# Side-chain changes in a minibinder against a Gemella YopX domain protein

Target, a YopX protein domain-containing protein from Gemella (possibly a single domain of it): MKYRAWLTNKFMMVNVDKVHFDTGVISYHTGIAAPKRSKCYKLMKSTGEYDSNGDEIYEGDILTDEGSFNHESWDYGIVECDDEEEFYINWKLEDYYEPLVNSDNYVIAGNVYKDSYLLEE

Starting binder, 92 residues: MPSRREIERQFQAIERQFKMLNDLLFLVMRMQFRVRMRSRRAEAGDGDSEDLEALERTLDRLSREIQRRLSRLQEEEDRLEEEAEEEEEEEQ

This is the structural model for those sequences.
Amino acid sequence: MKYRAWLTNKFMMVNVDKVHFDTGVISYHTGIAAPKRSKCYKLMKSTGEYDSNGDEIYEGDILTDEGSFNHESWDYGIVECDDEEEFYINWKLEDYYEPLVNSDNYVIAGNVYKDSYLLEE
Amino acid sequence: MPSRREIERQFQAIERQFKMLNDLLFLVMRMQFRVRMRSRRAEAGDGDSEDLEALERTLDRLSREIQRRLSRLQEEEDRLEEEAEEEEEEEQ
Repeated sequence: MKYRAWLTNKFMMVNVDKVHFDTGVISYHTGIAAPKRSKCYKLMKSTGEYDSNGDEIYEGDILTDEGSFNHESWDYGIVECDDEEEFYINWKLEDYYEPLVNSDNYVIAGNVYKDSYLLEE
Repeated sequence: MPSRREIERQFQAIERQFKMLNDLLFLVMRMQFRVRMRSRRAEAGDGDSEDLEALERTLDRLSREIQRRLSRLQEEEDRLEEEAEEEEEEEQ
């Protein structure tokens, strides 16, 4: 399982090298430095799906329609994971859930940790 | 060499600075988004698009400066982590 992590004490996103489920510690690295550890994080699971730019979509990402930014009405959808490890898009404006399919119709606009202003109307 | 308590106080200060800088970055990014939305309306109707472009450039500069400060703060934390490891070794 591939993860990103939002470091809650540093307010930054990292790629996770290892998750230690018994201690709740993650390992990550920044550049060439020795691996770092954290207990202060929120995990974002990889969905295995990719957006229209070829960027991998993670749990907590905010999606929007490809090119819809230029229309009068557009929406932002949060990528969520259920207990069965199925991924859904929670569309904010439409107040509507749908399975994460045809992901190449969407663009990653941000994520709920760094870009929550996108969800403000 | 700083004591354990002094090192801990420095980590807490760094953590507060991370929070402050990221709170500022969030505010700047929110303003950037809102200026961008107003620029779209100005292009569709009438408006002062030159003023909005100048504001957008200012916000871009602020965003980049905050990000540079976050990078420097990360370097400072890395150095403090090395110092903390040296202190533990000397006490053992």

The binder's first helix runs from target Asn9, Lys10 and Phe11, past the helical Tyr117, Leu118 and Glu120, to the loop residue Trp74. Its second helix meets target Lys10 and Lys36. All structures and binding effects here are computed, and none is measured. Each mutant changes binder residues in the best design so far, the incumbent, and is compared with it.

## p.Phe18Leu and p.Phe33His

In the first helix, Phe18 rests against target Lys10, and Phe33 against target Tyr117 and Leu118. Carrying p.Phe18Leu and p.Phe33His, the design is predicted to bind far more strongly and becomes the incumbent.

Both positions keep their partners, while Leu18 adds target Phe11 and His33 adds target Tyr76. Binder Gln74 gains hydrogen bonds to the target backbone, although binder Asn22 loses one and binder Glu77 loses a salt bridge. The smaller side chains may seat the helices better, but neither can be credited alone.

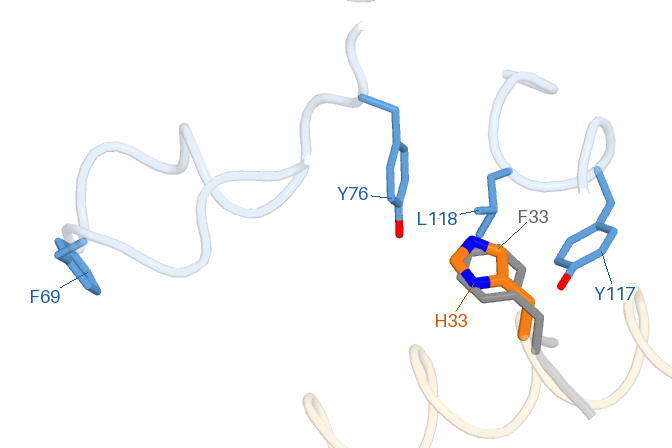
p.Phe33His, with the old side chain gray, the new one orange, and target Phe69, Tyr76, Tyr117 and Leu118 blue. These views use one predicted model apiece and draw its polar contacts as dashes; only those that persist from model to model count as bonds in the text.

## p.Arg30Tyr and p.Arg34Lys

Arg30 lies against target Tyr117 and forms a salt bridge with target Glu120, which binder Arg34 grazes. With tyrosine and lysine in their places, predicted binding gets much worse. No reliable pose emerges, so loss of the charge pair is only a possible cause.

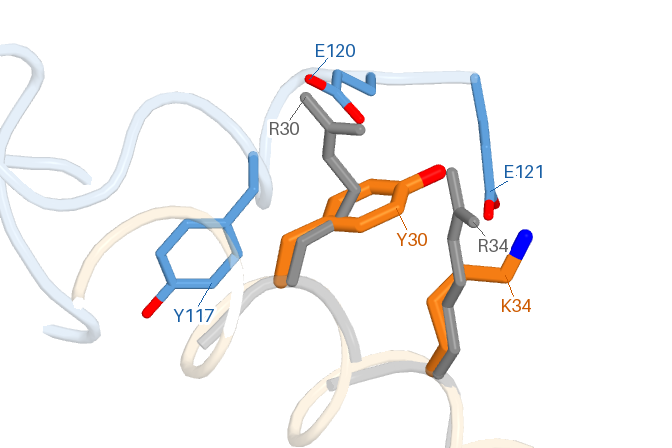
p.Arg30Tyr and p.Arg34Lys laid onto the incumbent's pose, beside target Tyr117, Glu120 and Glu121.

## p.Phe11Ile and p.Arg40His

Binder Phe11 has no lasting target contact, while Arg40 touches target Trp74. The change to Ile11 and His40 is expected to improve binding, and this mutant becomes the incumbent.

His40 lies against target Phe69 and hydrogen-bonds to its backbone. Binder Arg41 now reaches target Glu72, and binder Asp78 hydrogen-bonds to target Thr30. These contacts may explain the gain, though an indirect contribution from Ile11 remains possible.

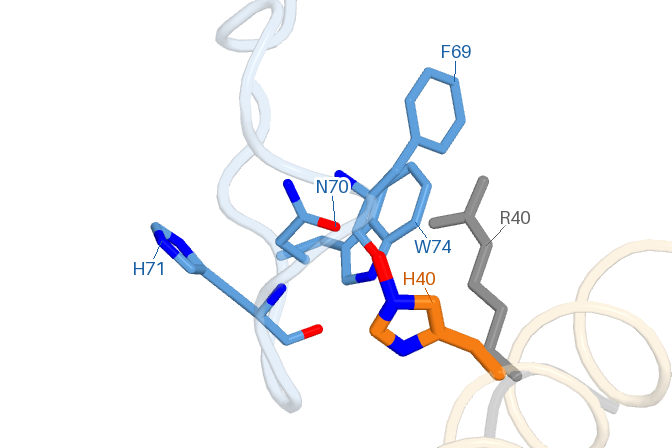
p.Arg40His with target Phe69, Asn70, His71 and Trp74.

## p.Asp23Gly and p.Gln74Val

Asp23 lacks a stable target partner. Gln74, in the second helix, hydrogen-bonds to the backbone of target Lys10 and Phe11 and touches target Met12. When binding is modelled with Gly23 and Val74, the result is a loss. Valine keeps only the Met12 contact, since its side chain cannot hydrogen-bond, and glycine may also loosen the first helix.

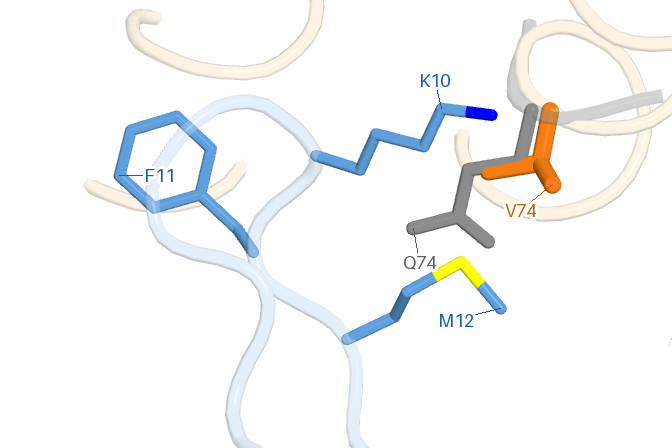
p.Gln74Val with target Lys10, Phe11 and Met12.

## p.Phe26Val and p.Glu81Trp

Phe26 covers target Ser116 and Tyr117, and Glu81 pairs with target Lys10 and Lys36. In prediction, Val26 with Trp81 seems to hurt binding greatly. Valine hardly reaches its partners and tryptophan finds none, so lost packing and lost salt bridges may both contribute.

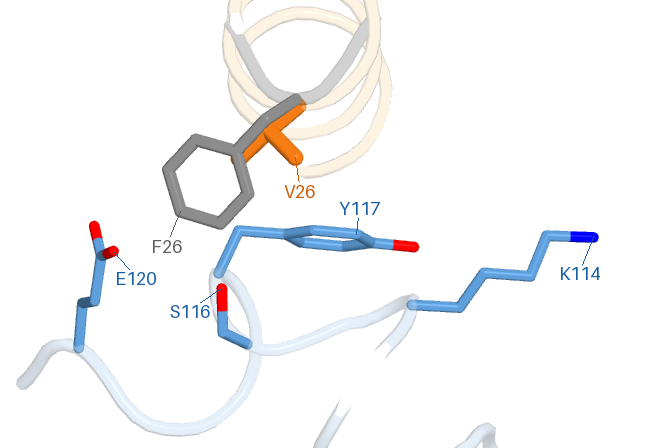
p.Phe26Val with target Lys114, Ser116, Tyr117 and Glu120.

## p.Arg34Lys and p.Arg68Ala

Arg34 only brushes target Glu120, and binder Arg68 has no persistent target contact. The mutant with Lys34 and Ala68 shows essentially unchanged predicted binding and is not kept. Neither new residue engages the target, suggesting that both positions are peripheral.

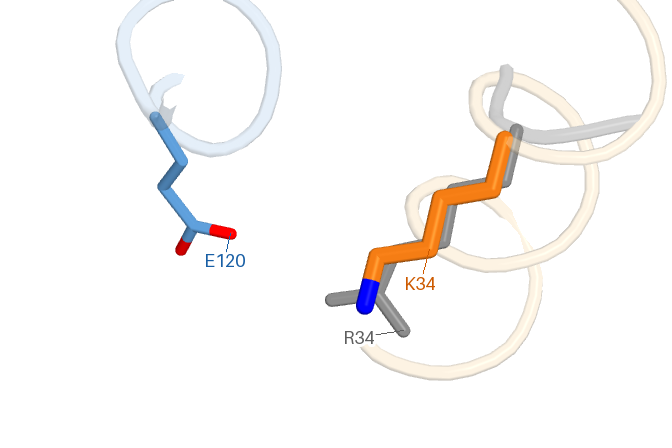
p.Arg34Lys with target Glu120.

## p.Arg34Lys and p.Ala42Val

The same change near target Glu120 now accompanies one at binder Ala42, which has no regular target partner. Carrying both, the binder is predicted to be about level with the incumbent, which stays. Lys34 and Val42 make no lasting contact, and binder Arg41 leaves target Glu72 at no apparent cost.

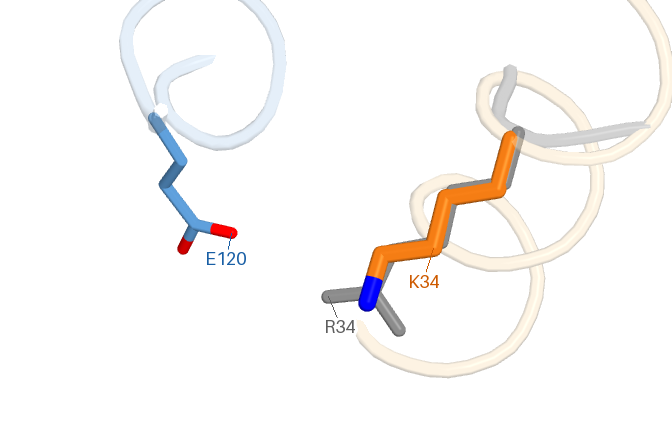
p.Arg34Lys beside target Glu120.

## p.Arg30Ile and p.Asp78Asn

Arg30 engages target Tyr117 and Glu120, while Asp78 forms a salt bridge with target Lys10 and contacts target Thr30 and Lys36. With Ile30 and Asn78, computed binding gets worse. Isoleucine retains Tyr117, and asparagine touches Lys36 and hydrogen-bonds to Lys10. Both salt bridges disappear, which likely accounts for the decline.

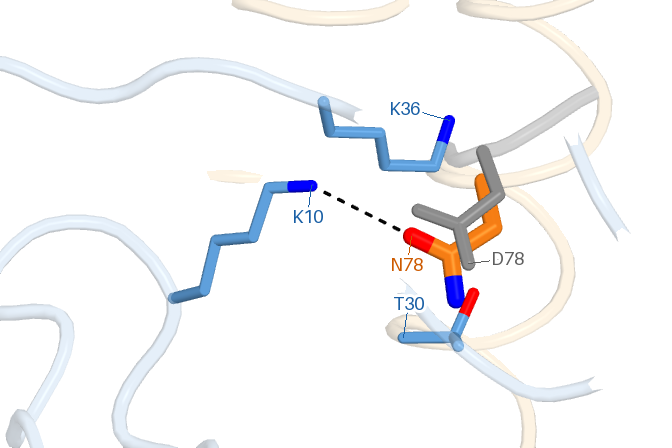
p.Asp78Asn with target Lys10, Thr30 and Lys36.

## p.Met29Val and p.His40Leu

Met29 touches target Tyr117, and His40 engages target Phe69. Introducing Val29 and Leu40 is expected to leave binding about as it is, so the incumbent stands. Valine retains Tyr117 and leucine shifts to target Trp74, perhaps offsetting the lost hydrogen bond.

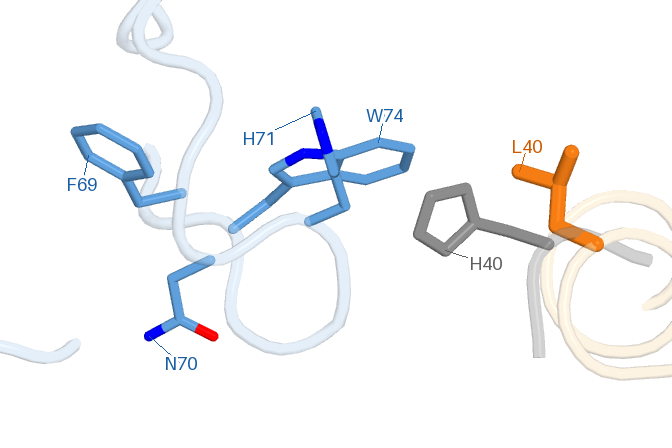
p.His40Leu with target Phe69, Asn70, His71 and Trp74.

## p.Asn22Gln and p.Arg30His

Asn22 rests on target Phe11, and Arg30 spans target Tyr117 and Glu120. Modelling Gln22 with His30 gives a loss in binding relative to the incumbent. Both aromatic partners remain in contact, but the shorter, mostly neutral histidine forms no salt bridge, a plausible cause.

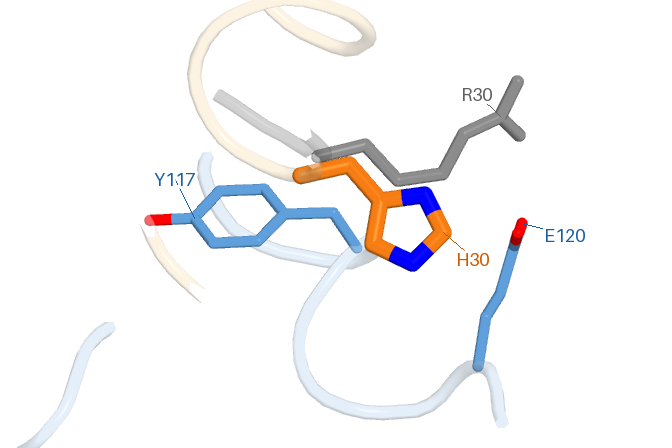
p.Arg30His with target Tyr117 and Glu120.

## p.Arg30Glu and p.Arg41Lys

Arg30 pairs with target Glu120, and Arg41 lies against target Glu72. By computation, Glu30 with Lys41 seems to hurt binding severely. Glu30 still touches target Tyr117 but brings a negative charge close to Glu120, probably turning attraction into repulsion. Lys41 disengages, and binder Glu81 loses its bridge to target Lys36.

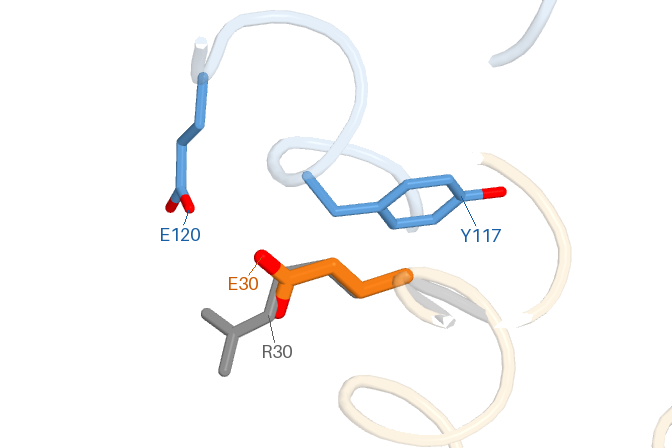
p.Arg30Glu with target Tyr117 and Glu120.

## p.Met29Leu and p.His40Asn

Met29 sits on target Tyr117, and His40 hydrogen-bonds to target Phe69. The mutant with Leu29 and Asn40 shows similar predicted binding and is not carried forward. Leucine preserves the Tyr117 contact while asparagine merely grazes target His71, suggesting that the Phe69 bond is dispensable.

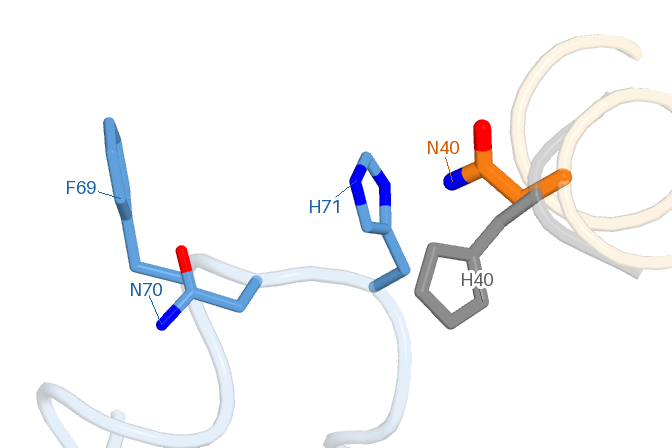
p.His40Asn with target Phe69, Asn70 and His71.

## p.Leu18Met and p.Arg30Tyr

Leu18 contacts target Lys10 and Phe11, and Arg30 contacts target Tyr117 and Glu120. Carrying Met18 and Tyr30, the binder is predicted to be weaker than the incumbent. All four partners remain, but tyrosine meets Glu120 without a complementary charge, again implicating the missing salt bridge.

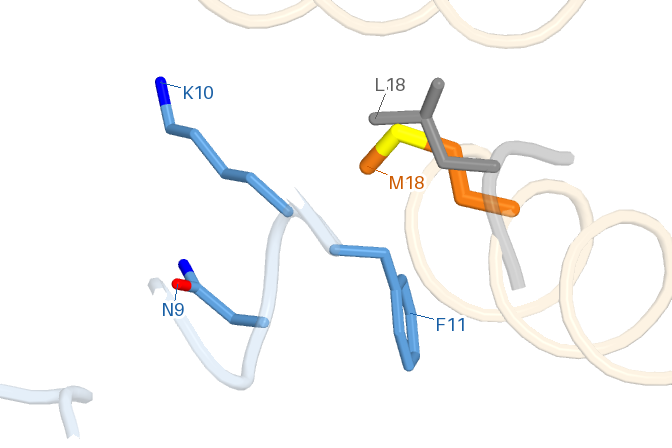
p.Leu18Met with target Asn9, Lys10 and Phe11.

## p.Glu15Gln and p.Met37Leu

Glu15 hydrogen-bonds to target Asn9, and Met37 leans on target Trp74. When it comes to Gln15 with Leu37, modelled binding gets worse. Glutamine scarcely reaches Asn9, and leucine trades Trp74 for a glancing contact with target His71. Either loss could be responsible.

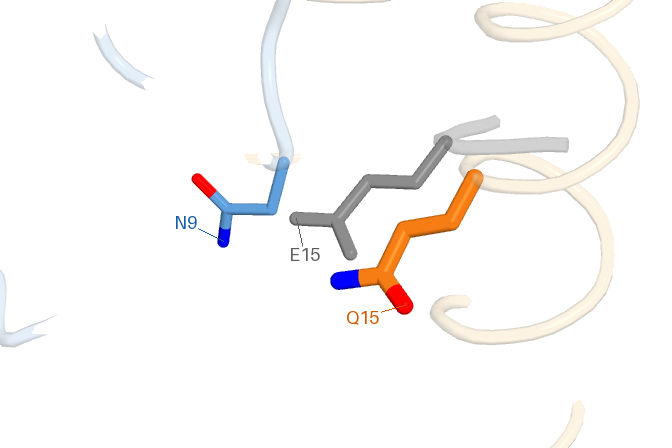
p.Glu15Gln with target Asn9.

## p.Glu15Pro and p.Leu18Ile

Glu15 and Leu18 together cover target Asn9, Lys10 and Phe11. Changing them to proline and isoleucine is expected to weaken binding sharply. Pro15 loses Asn9, and Ile18 only skims the other two. Proline lacks a backbone amide hydrogen and may distort the helix here.

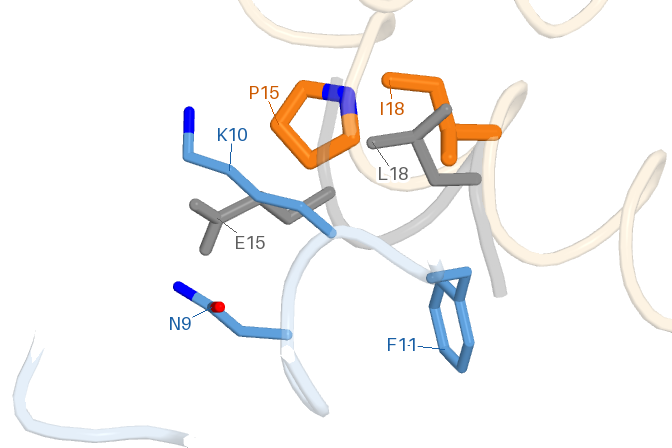
p.Leu18Ile and p.Glu15Pro with target Asn9, Lys10 and Phe11.

## p.Glu15Gly and p.Phe26Arg

Glu15 holds target Asn9, and Phe26 lies across target Ser116 and Tyr117. Binding is computed for Gly15 with Arg26, and the result is a large loss. Glycine makes no lasting contact, while arginine hydrogen-bonds to Ser116 but leaves Tyr117. That bond apparently cannot compensate for the lost contacts and a possibly more flexible helix.

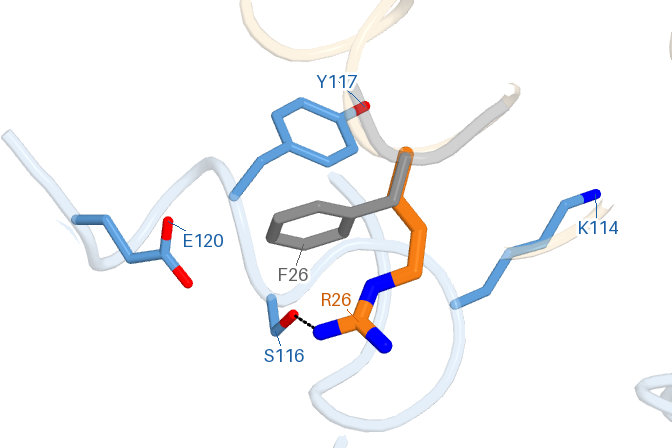
p.Phe26Arg with target Lys114, Ser116, Tyr117 and Glu120.

## p.Phe26Leu and p.Glu81Ala

Phe26 meets target Ser116 and Tyr117, and Glu81 bridges target Lys10 and Lys36. In prediction, Leu26 with Ala81 seems to hurt binding. Leucine only brushes target Lys114, Ser116 and Tyr117, and alanine forms neither bridge. The ring, the charge or both probably matter.

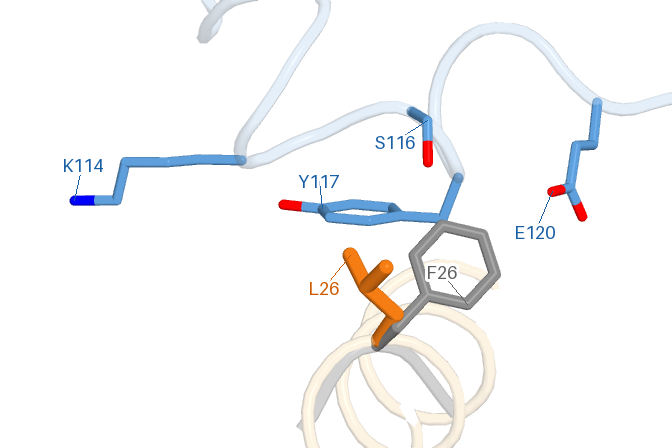
p.Phe26Leu with target Lys114, Ser116, Tyr117 and Glu120.

## p.Leu18Ile and p.Arg41Leu

Leu18 rests on target Lys10 and Phe11, and Arg41 on target Glu72. The mutant with Ile18 and Leu41 shows reduced predicted binding. Isoleucine keeps both partners, but Leu41 only grazes target His71. Binder His33 and His40 lose packing against target Tyr76 and Phe69, respectively, suggesting a looser fit at that end.

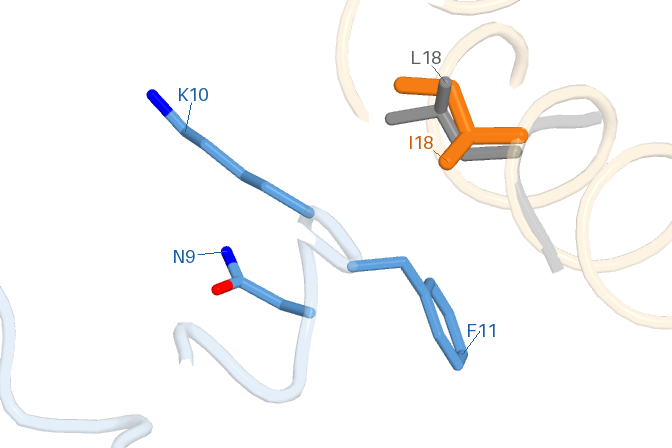
p.Leu18Ile with target Asn9, Lys10 and Phe11.

## p.Leu18Val and p.Lys19Pro

Leu18 touches target Lys10 and shares target Phe11 with binder Lys19. Carrying Val18 and Pro19, the binder is predicted to be far weaker than the incumbent. It cannot be placed reliably, so contacts offer no explanation, but a β-branched residue beside proline may disrupt the helix.

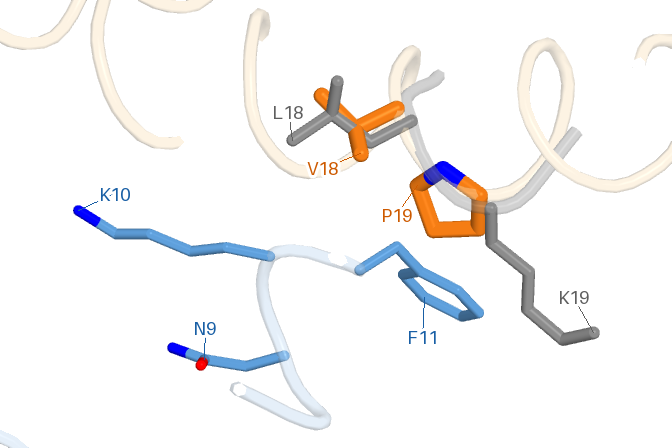
p.Leu18Val and p.Lys19Pro with target Asn9, Lys10 and Phe11.

## The design with p.Phe11Ile, p.Phe18Leu, p.Phe33His and p.Arg40His

The best design carries these four changes, has a confidently modelled interface and is predicted to bind far better than the starting binder.

Its sequence: MPSRREIERQIQAIERQLKMLNDLLFLVMRMQHRVRMRSHRAEAGDGDSEDLEALERTLDRLSREIQRRLSRLQEEEDRLEEEAEEEEEEEQ

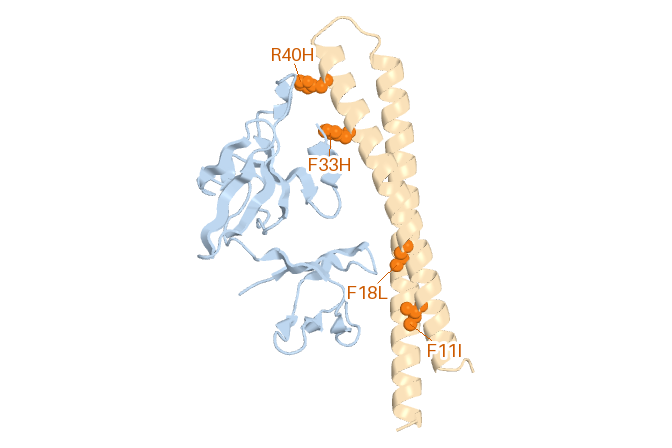
The final complex, with the target pale blue, the binder pale orange and the changed side chains as orange spheres.

The predictions favor complementary charges: binder Arg30 facing target Glu120, and binder Asp78 and Glu81 facing target Lys10 and Lys36. For packing, they favor Leu18 against target Lys10 and Phe11, aromatic Phe26 and His33 around target Tyr117, and Met37 against target Trp74. They also favor hydrogen bonds from Glu15 to target Asn9 and from Gln74 to the target backbone. Because the changes come in pairs, each preference is an inference.

Binder position 29 appears to accept other aliphatic side chains, and positions 34, 40, 42 and 68 tolerate the alternatives tried on this design. The predictions argue against neutralizing or reversing the paired charges, replacing the ring at position 26, and placing proline or glycine in the first helix.